Student: The target is a PTS EIIA type-4 domain-containing protein from Eubacteriales, with this sequence: MVSILIIGHGNFATGALSATRLVAGAPENVYALDFPEGMSAEELKEAMQARLAAIETPEILVMADLAGGTPFRTAVELKMTMPEKQIRVVAGTSMPALMEAAFSSDSMDLAELTADVIQTGVEGFVDWDAQTADEEEPEFEDGL

The starting design is an 86-residue minibinder: MSEEERLAYRLRRLKEQLRRAKARAARIEGGLEEFLAKLERALKAARDVFLKAIRSPFGSPEFLHQVRDIGDEFKALIREIKRRLA

The predicted pose of the binder on its target:
Amino acid sequence: MVSILIIGHGNFATGALSATRLVAGAPENVYALDFPEGMSAEELKEAMQARLAAIETPEILVMADLAGGTPFRTAVELKMTMPEKQIRVVAGTSMPALMEAAFSSDSMDLAELTADVIQTGVEGFVDWDAQTADEEEPEFEDGL
Amino acid sequence: MSEEERLAYRLRRLKEQLRRAKARAARIEGGLEEFLAKLERALKAARDVFLKAIRSPFGSPEFLHQVRDIGDEFKALIREIKRRLA
């Protein structure tokens, strides 16, 4: 089981979690930590360290809003100082990426989940004007 | 088939797979590894339906919740069969 920690500027993390719960549901292993205006980088680091330490699963995927921000850099720093945890940090989190993470986090290992979440995030953009028909069917299991 | 009809078909297929899986899980005594492999493929199909629905205007919150619930039930069956193999 991989736990998900959403991080980002302002209300990104709590807003994204709120939207995900509303639209598709989320398991209990999905957490959010905001970096609002007025919080210092040191206050964020202390809060994030406490949250990562409190998460009981050894595998954690941290999903940040942007790579070029304090939340992402702080997560990378903490990853390096917490050897008892397996932490991966990604940025560019979107609703499709987060919804995949919430669906798959208890059925994949950390490396597999990270790759799938990134792919789903990249593929999650929909341009109404550029759509092509998707006629490919999932492979259903008929032999049950 | 329209996009809406394709999503409805996919949901019906998942529901039928789950019904069959539950019935077999209640009766099965041998072939647990083969059954586990089939459960894993069924979970993959549920994930694939979920991901297609995310990108569709017809993937409503109601639809997404139903597919997720089916996925959660397959995960519970997979855990049960793995426990029996241990």

Where do they meet?

Tutor: Binder helices 2 and 3 cover a largely hydrophobic patch around the target's Ala24, Met99 and Phe103. Helices 1 and 2 hold the target's acidic tail, including Pro138, Phe140 and Leu144. All structures and binding effects here are computed, and would need confirming by experiment.

Student: Does the L14H variant bind the target more tightly than the starting design, our first reference?

Tutor: No; predicted binding is weaker. His14 on helix 1 still meets the target's Phe140, but binder Ala45 and Asp48 lose their tail contacts. A polar ring probably suits this hydrophobic spot less than leucine does.

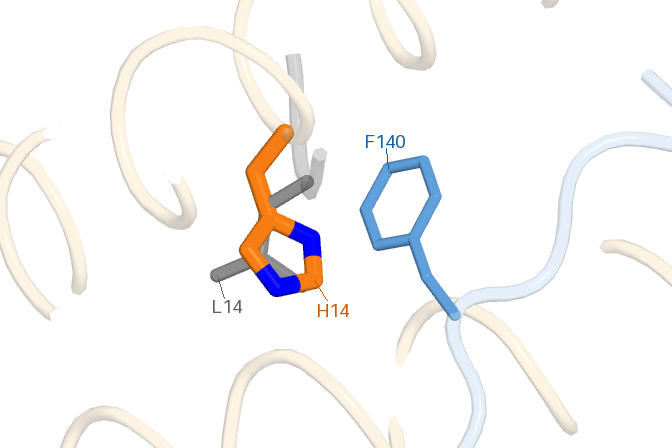
L14H beside target Phe140, with the old side chain gray, the new one orange and the target's residues blue. These views use one predicted model apiece and draw its polar contacts as dashes; some don't hold up in repeat predictions, and the text doesn't count them.

Student: Does binding get worse or better with L14I+F35H+A45P+R47Y?

Tutor: Far worse, the predictions say. The original side chains touch the target's Phe140, Leu144, Phe103 and Met108, but the variant has no reliable placement to compare. Proline may disturb helix 2, though the blame cannot be apportioned.

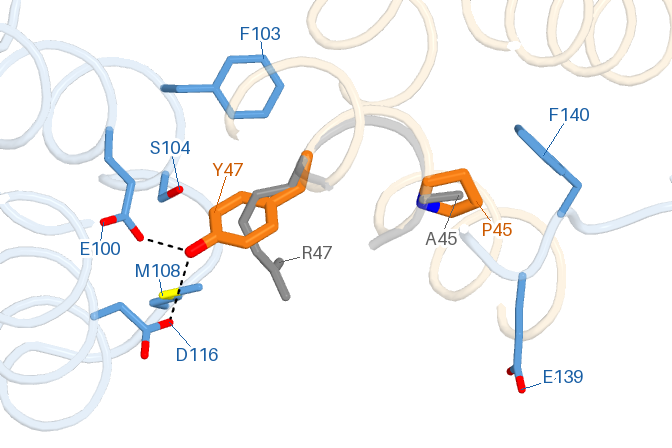
R47Y and A45P, with target Phe103, Met108 and Phe140.

Student: Is R47F+D48Y+K52W+R68N an upgrade or a downgrade?

Tutor: A large predicted downgrade, with no trustworthy bound structure. Aromatics replace charged residues along helix 2, including Lys52, which pairs with target Asp134. Helix 3 loses the arginine that hydrogen-bonds to target Gly25. Crowding and lost polar interactions are both plausible causes.

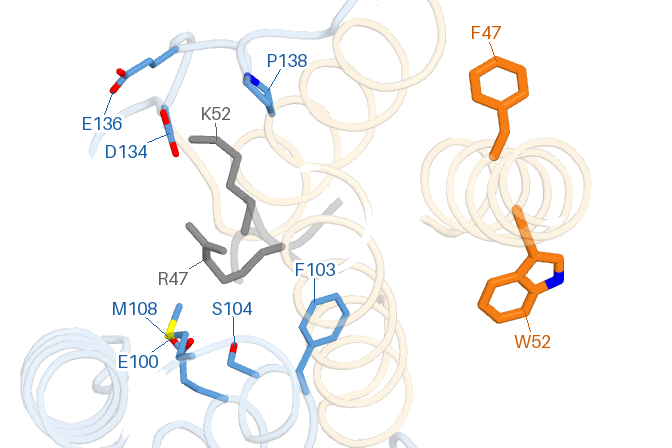
R47F and K52W laid onto the earlier pose, near target Phe103, Asp134 and Pro138.

Student: Does R24Y+R55W+L64I+K75L bind more tightly than the reference?

Tutor: No; binding is expected to be much weaker, and where the variant sits is uncertain. Binder Arg24 originally hydrogen-bonds to target Gly143, and binder Lys75 forms a salt bridge with target Asp106. Leucine cannot keep that bridge, but any of the substitutions could be responsible.

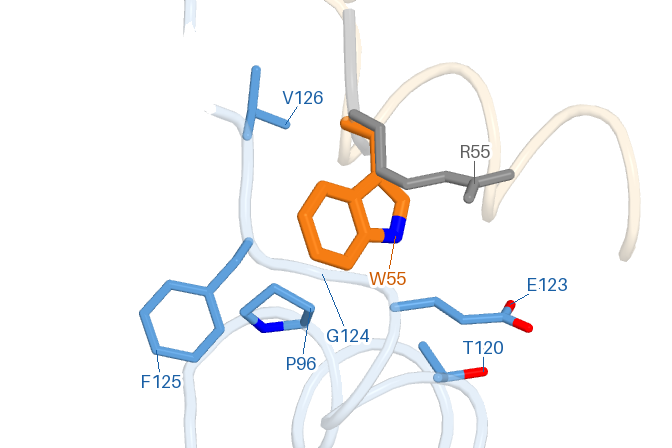
R55W laid onto the earlier pose, near target Glu123, Phe125 and Val126.

Student: Is binding worse or better with Y9R+K52A+I54M+P61I?

Tutor: Most likely neither, as modelled. Binder Ala52 gives up the bridge to target Asp134, and Ile61 only grazes target Val23. Met54 keeps isoleucine's contacts with target Pro96 and Met99, while position 9 stays peripheral. The bridge may be dispensable, or gains and losses may cancel.

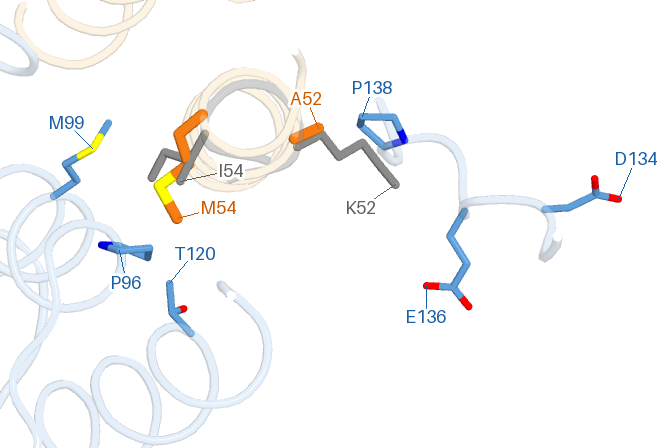
I54M and K52A, with target Pro96, Met99 and Asp134.

Student: Is L51K+R83A an upgrade or a downgrade?

Tutor: A predicted upgrade, and it becomes the reference. Like leucine, Lys51 on helix 2 lies against target Glu100, but it also reaches the target's Thr120 and forms a salt bridge with its Asp116. Binder Arg47 and Arg55 gain hydrogen bonds too. Position 83 has no lasting target contact either way, so lysine's fit to this acidic edge is the likelier cause, though it is not isolated here.

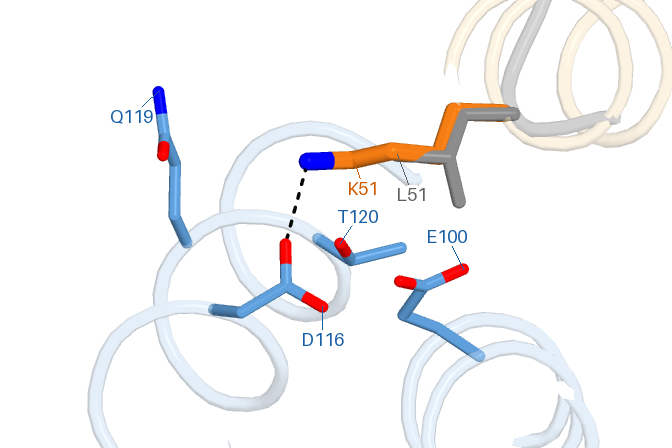
L51K among target Glu100, Asp116 and Thr120.

Student: Does I54M alone bind more tightly than this reference?

Tutor: Yes, it is predicted to, and it is carried forward. Met54 on helix 2 keeps the target's Pro96 and Met99 and adds Thr120. A longer, flexible, unbranched side chain seems to fill this site more fully.

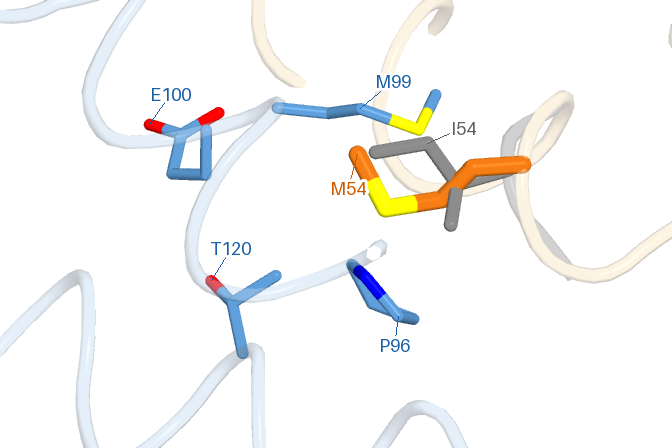
I54M against target Pro96, Met99 and Thr120.

Student: Does binding get worse or better with D48E?

Tutor: Most likely neither, by the prediction. Either acid on helix 2 rests against target Pro138. The extra length finds no new partner, and binder Arg10 and Val49 lose touch with that proline. Asp48 stays.

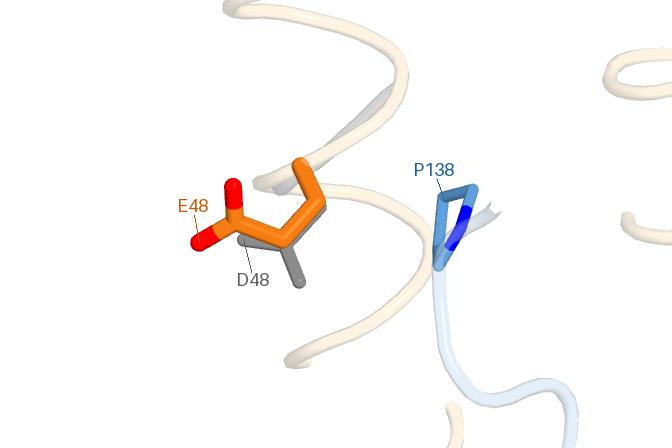
D48E beside target Pro138.

Student: Is R13A+A45Q+H65L+R68I an upgrade or a downgrade?

Tutor: A large computed downgrade. Binder Ala13 loses the salt bridge to target Asp142. On helix 3, Leu65 loses the hydrogen bond to target Leu22, and Ile68 leaves the target's Gly25 and Ala26 for Ala24. Binder Gln45 adds hydrogen bonds to the tail backbone, apparently too little to compensate.

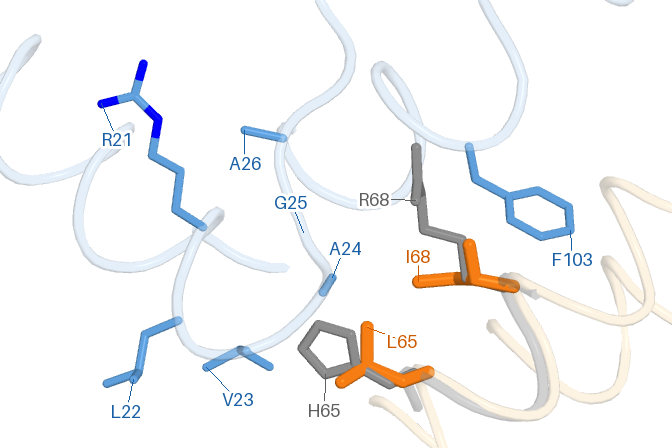
R68I and H65L, with target Leu22, Ala24, Gly25 and Phe103.

Student: Does R10M+R24K+R55Y+R68T bind more tightly than the reference?

Tutor: No; modelled binding is weaker. Binder Met10 still touches target Pro138 and Phe140, but lacks arginine's backbone hydrogen bonds and bridge to target Glu137. Binder Lys24 and Tyr55 also drop hydrogen bonds, while Thr68 trades arginine's packing for a bond to target Ala24. No single loss can be blamed.

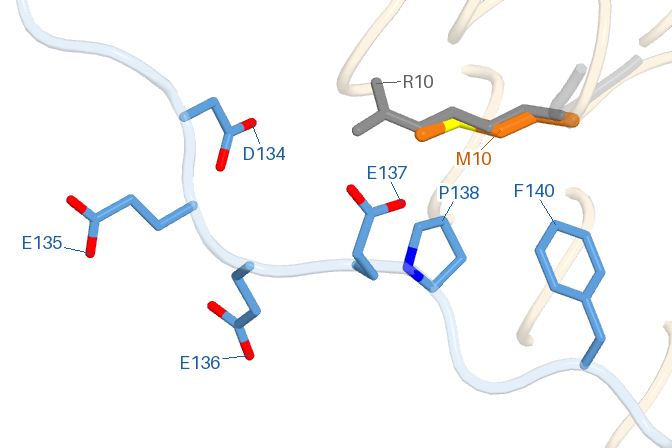
R10M along target Glu137, Pro138 and Phe140.

Student: Is binding worse or better with Y9E+R10W?

Tutor: Probably neither; the prediction is about level, so the reference stays. On helix 1, Glu9 lets go of target Glu137, while Trp10 covers the target's Glu137, Pro138 and Phe140 without arginine's polar bonds. A broad ring may make up for them, so position 10 need not be charged.

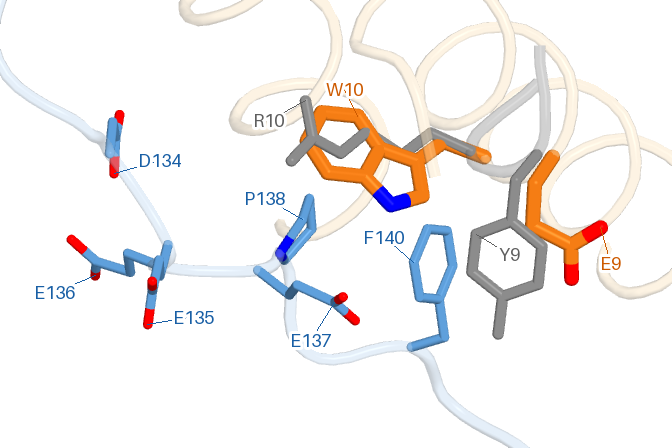
R10W and Y9E, with target Glu137, Pro138 and Phe140.

Student: Is V49W+M54F an upgrade or a downgrade?

Tutor: A downgrade, as modelled. Both helix 2 positions keep their partners, and Trp49 adds target Glu137. However, binder Arg10, Ala45 and Leu64 lose contact with target Pro138, Phe140 and Met99, respectively. The larger rings may push their neighbours off the surface.

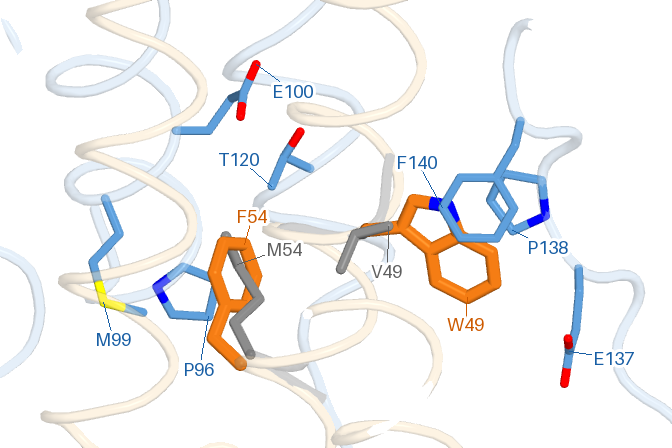
M54F and V49W, with target Pro96, Met99, Pro138 and Phe140.

Student: Does R68E bind more tightly than the reference?

Tutor: No; weaker binding is predicted. Arg68 on helix 3 lies across the target's Gly25, Ala26 and Phe103, whereas glutamate hardly reaches the surface. Binder Leu64 also loses target Ala24. Shorter reach is a likely cause, and negative charge may be unwelcome on so acidic a target.

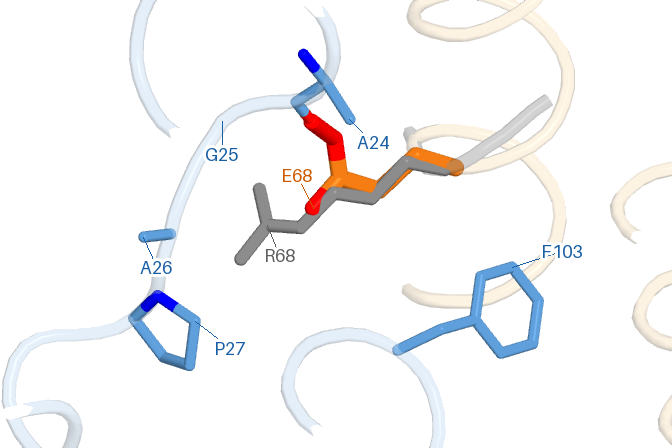
R68E near target Gly25, Ala26 and Phe103.

Student: Does binding get worse or better with R47L+K51N?

Tutor: Much worse, according to the prediction. Binder Leu47 keeps target Glu100 and Phe103 but misses Met108. Binder Asn51 hydrogen-bonds to target Glu100 and Thr120, yet loses the bridge to Asp116. This acidic edge appears to prefer long, positive side chains.

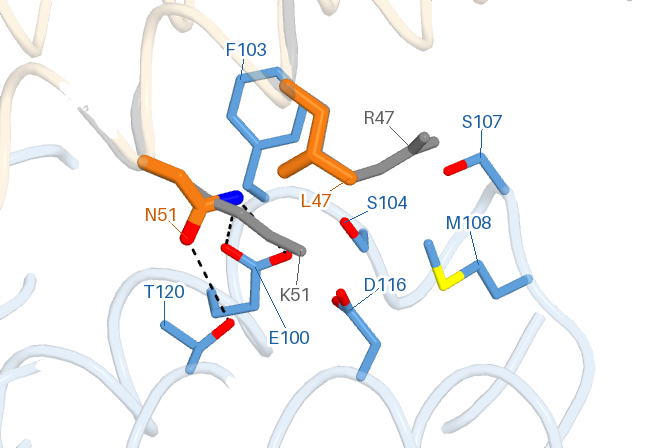
R47L and K51N, with target Glu100, Met108 and Asp116.

Student: Is L14I+A45P an upgrade or a downgrade?

Tutor: An expected downgrade. Both positions still touch target Phe140, and Pro45 adds target Glu139, but binder Val49 comes away from the tail. Proline may distort helix 2, or isoleucine's branching may fit helix 1 less well.

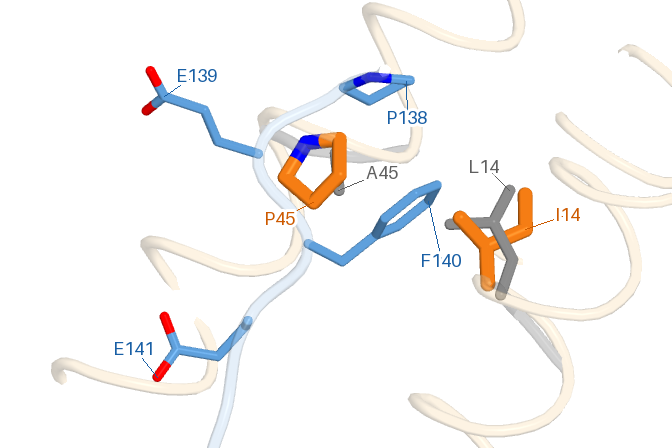
A45P and L14I around target Glu139 and Phe140.

Student: Does K51L+P61A bind more tightly than the reference?

Tutor: No; computed binding is weaker. Binder Ala61 touches target Val23 as proline does, while restoring Leu51 removes the bridge to target Asp116. Binder Arg47 and Met54 lose contacts as well. That strengthens the case for Lys51, although position 61 changes too.

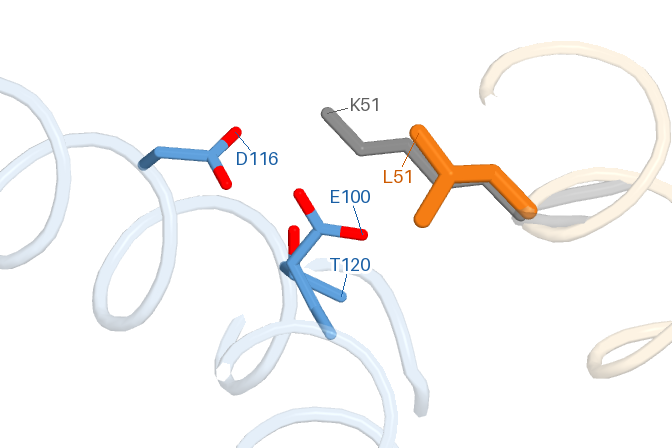
K51L beside target Glu100, Asp116 and Thr120.

Student: Is binding worse or better with F35W+A45G?

Tutor: Most likely neither, as computed, so it is not kept. On helix 2, Trp35 only brushes target Leu144, and Gly45 loses target Phe140. Binder Phe74 picks up Leu144, which may offset some of the loss.

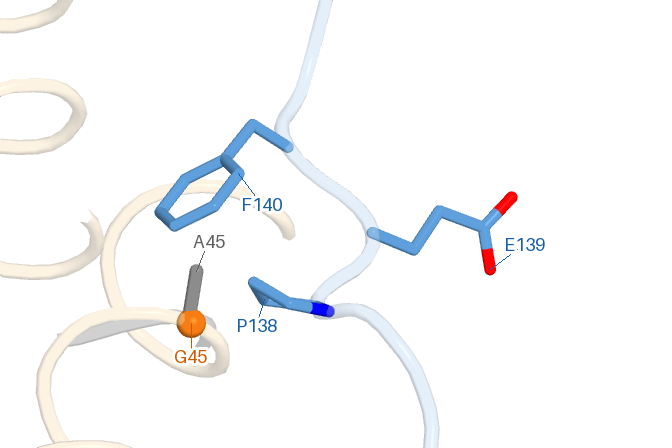
A45G near target Pro138, Glu139 and Phe140.

Student: Is R6K an upgrade or a downgrade?

Tutor: Neither; a predicted sideways move, so Arg6 stays. On helix 1, contact with target Glu135 gives way to a hydrogen bond with the backbone of target Asp134. Either positive residue seems adequate beside these acids.

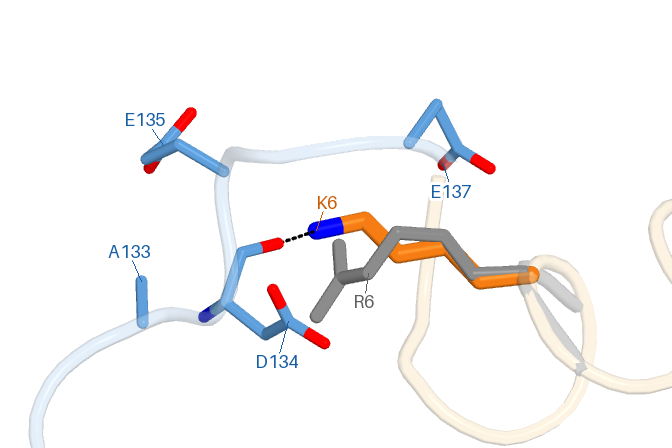
R6K beside target Asp134 and Glu135.

Student: Does R20Q+K52R+L64F+R84K bind more tightly than the reference?

Tutor: Yes, tighter binding is predicted, and it becomes the reference. Phe64 on helix 3 keeps the target's Ala24 and Met99 and adds Val23. Binder Arg52 preserves lysine's contacts, including the bridge to target Asp134. Gln20 moves a hydrogen bond from target Asp142 to Leu144, and binder Lys84 stays off the interface. Some contacts at the tail's tip are lost. Fuller coverage of the hydrophobic patch could explain the gain, but no substitution is tested alone.

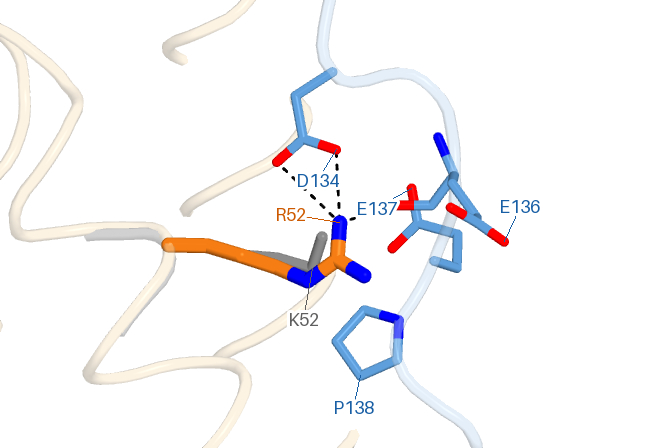
K52R with target Asp134, Glu136 and Pro138.

Student: Which design is best overall?

Tutor: The one carrying R20Q+L51K+K52R+I54M+L64F+R83A+R84K. It is predicted to bind far better than the start, with a confidently modelled interface: MSEEERLAYRLRRLKEQLRQAKARAARIEGGLEEFLAKLERALKAARDVFKRAMRSPFGSPEFFHQVRDIGDEFKALIREIKAKLA

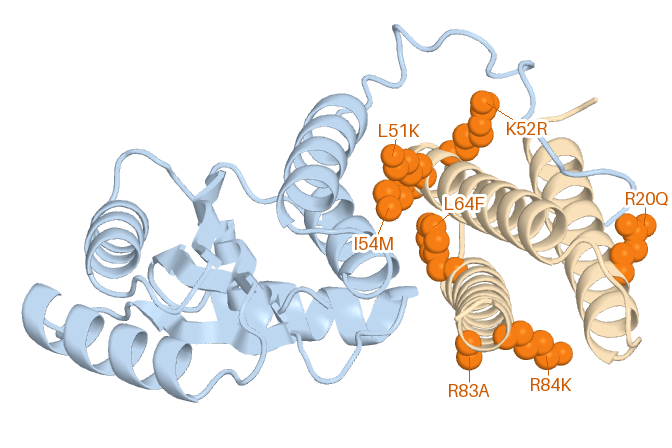
The final complex, with the target pale blue, the binder pale orange and side chains that differ from the start as orange spheres.

Student: What does this target want from a binder?

Tutor: The predictions favor a hydrophobic centre bordered by long, positive side chains. Binder Phe50, Met54 and Phe64 cover the patch around target Met99, with methionine the only improvement shown on its own. Around them, binder Lys51 pairs with target Asp116, Arg47 with target Glu100, and Arg68 reaches the target's loop at Gly25.

Along the tail, they favor keeping binder Leu14 and Val49 against target Phe140, with basic residues nearby for the acids. There is some latitude: binder position 6 accepts lysine, and position 10 accepts tryptophan alongside Y9E.

They argue against histidine at binder position 14 and glutamate at 68. Less directly, since these come in combinations, they discourage proline at 45, large aromatics at 49 and 54 together, and shorter, neutral side chains at 47 and 51.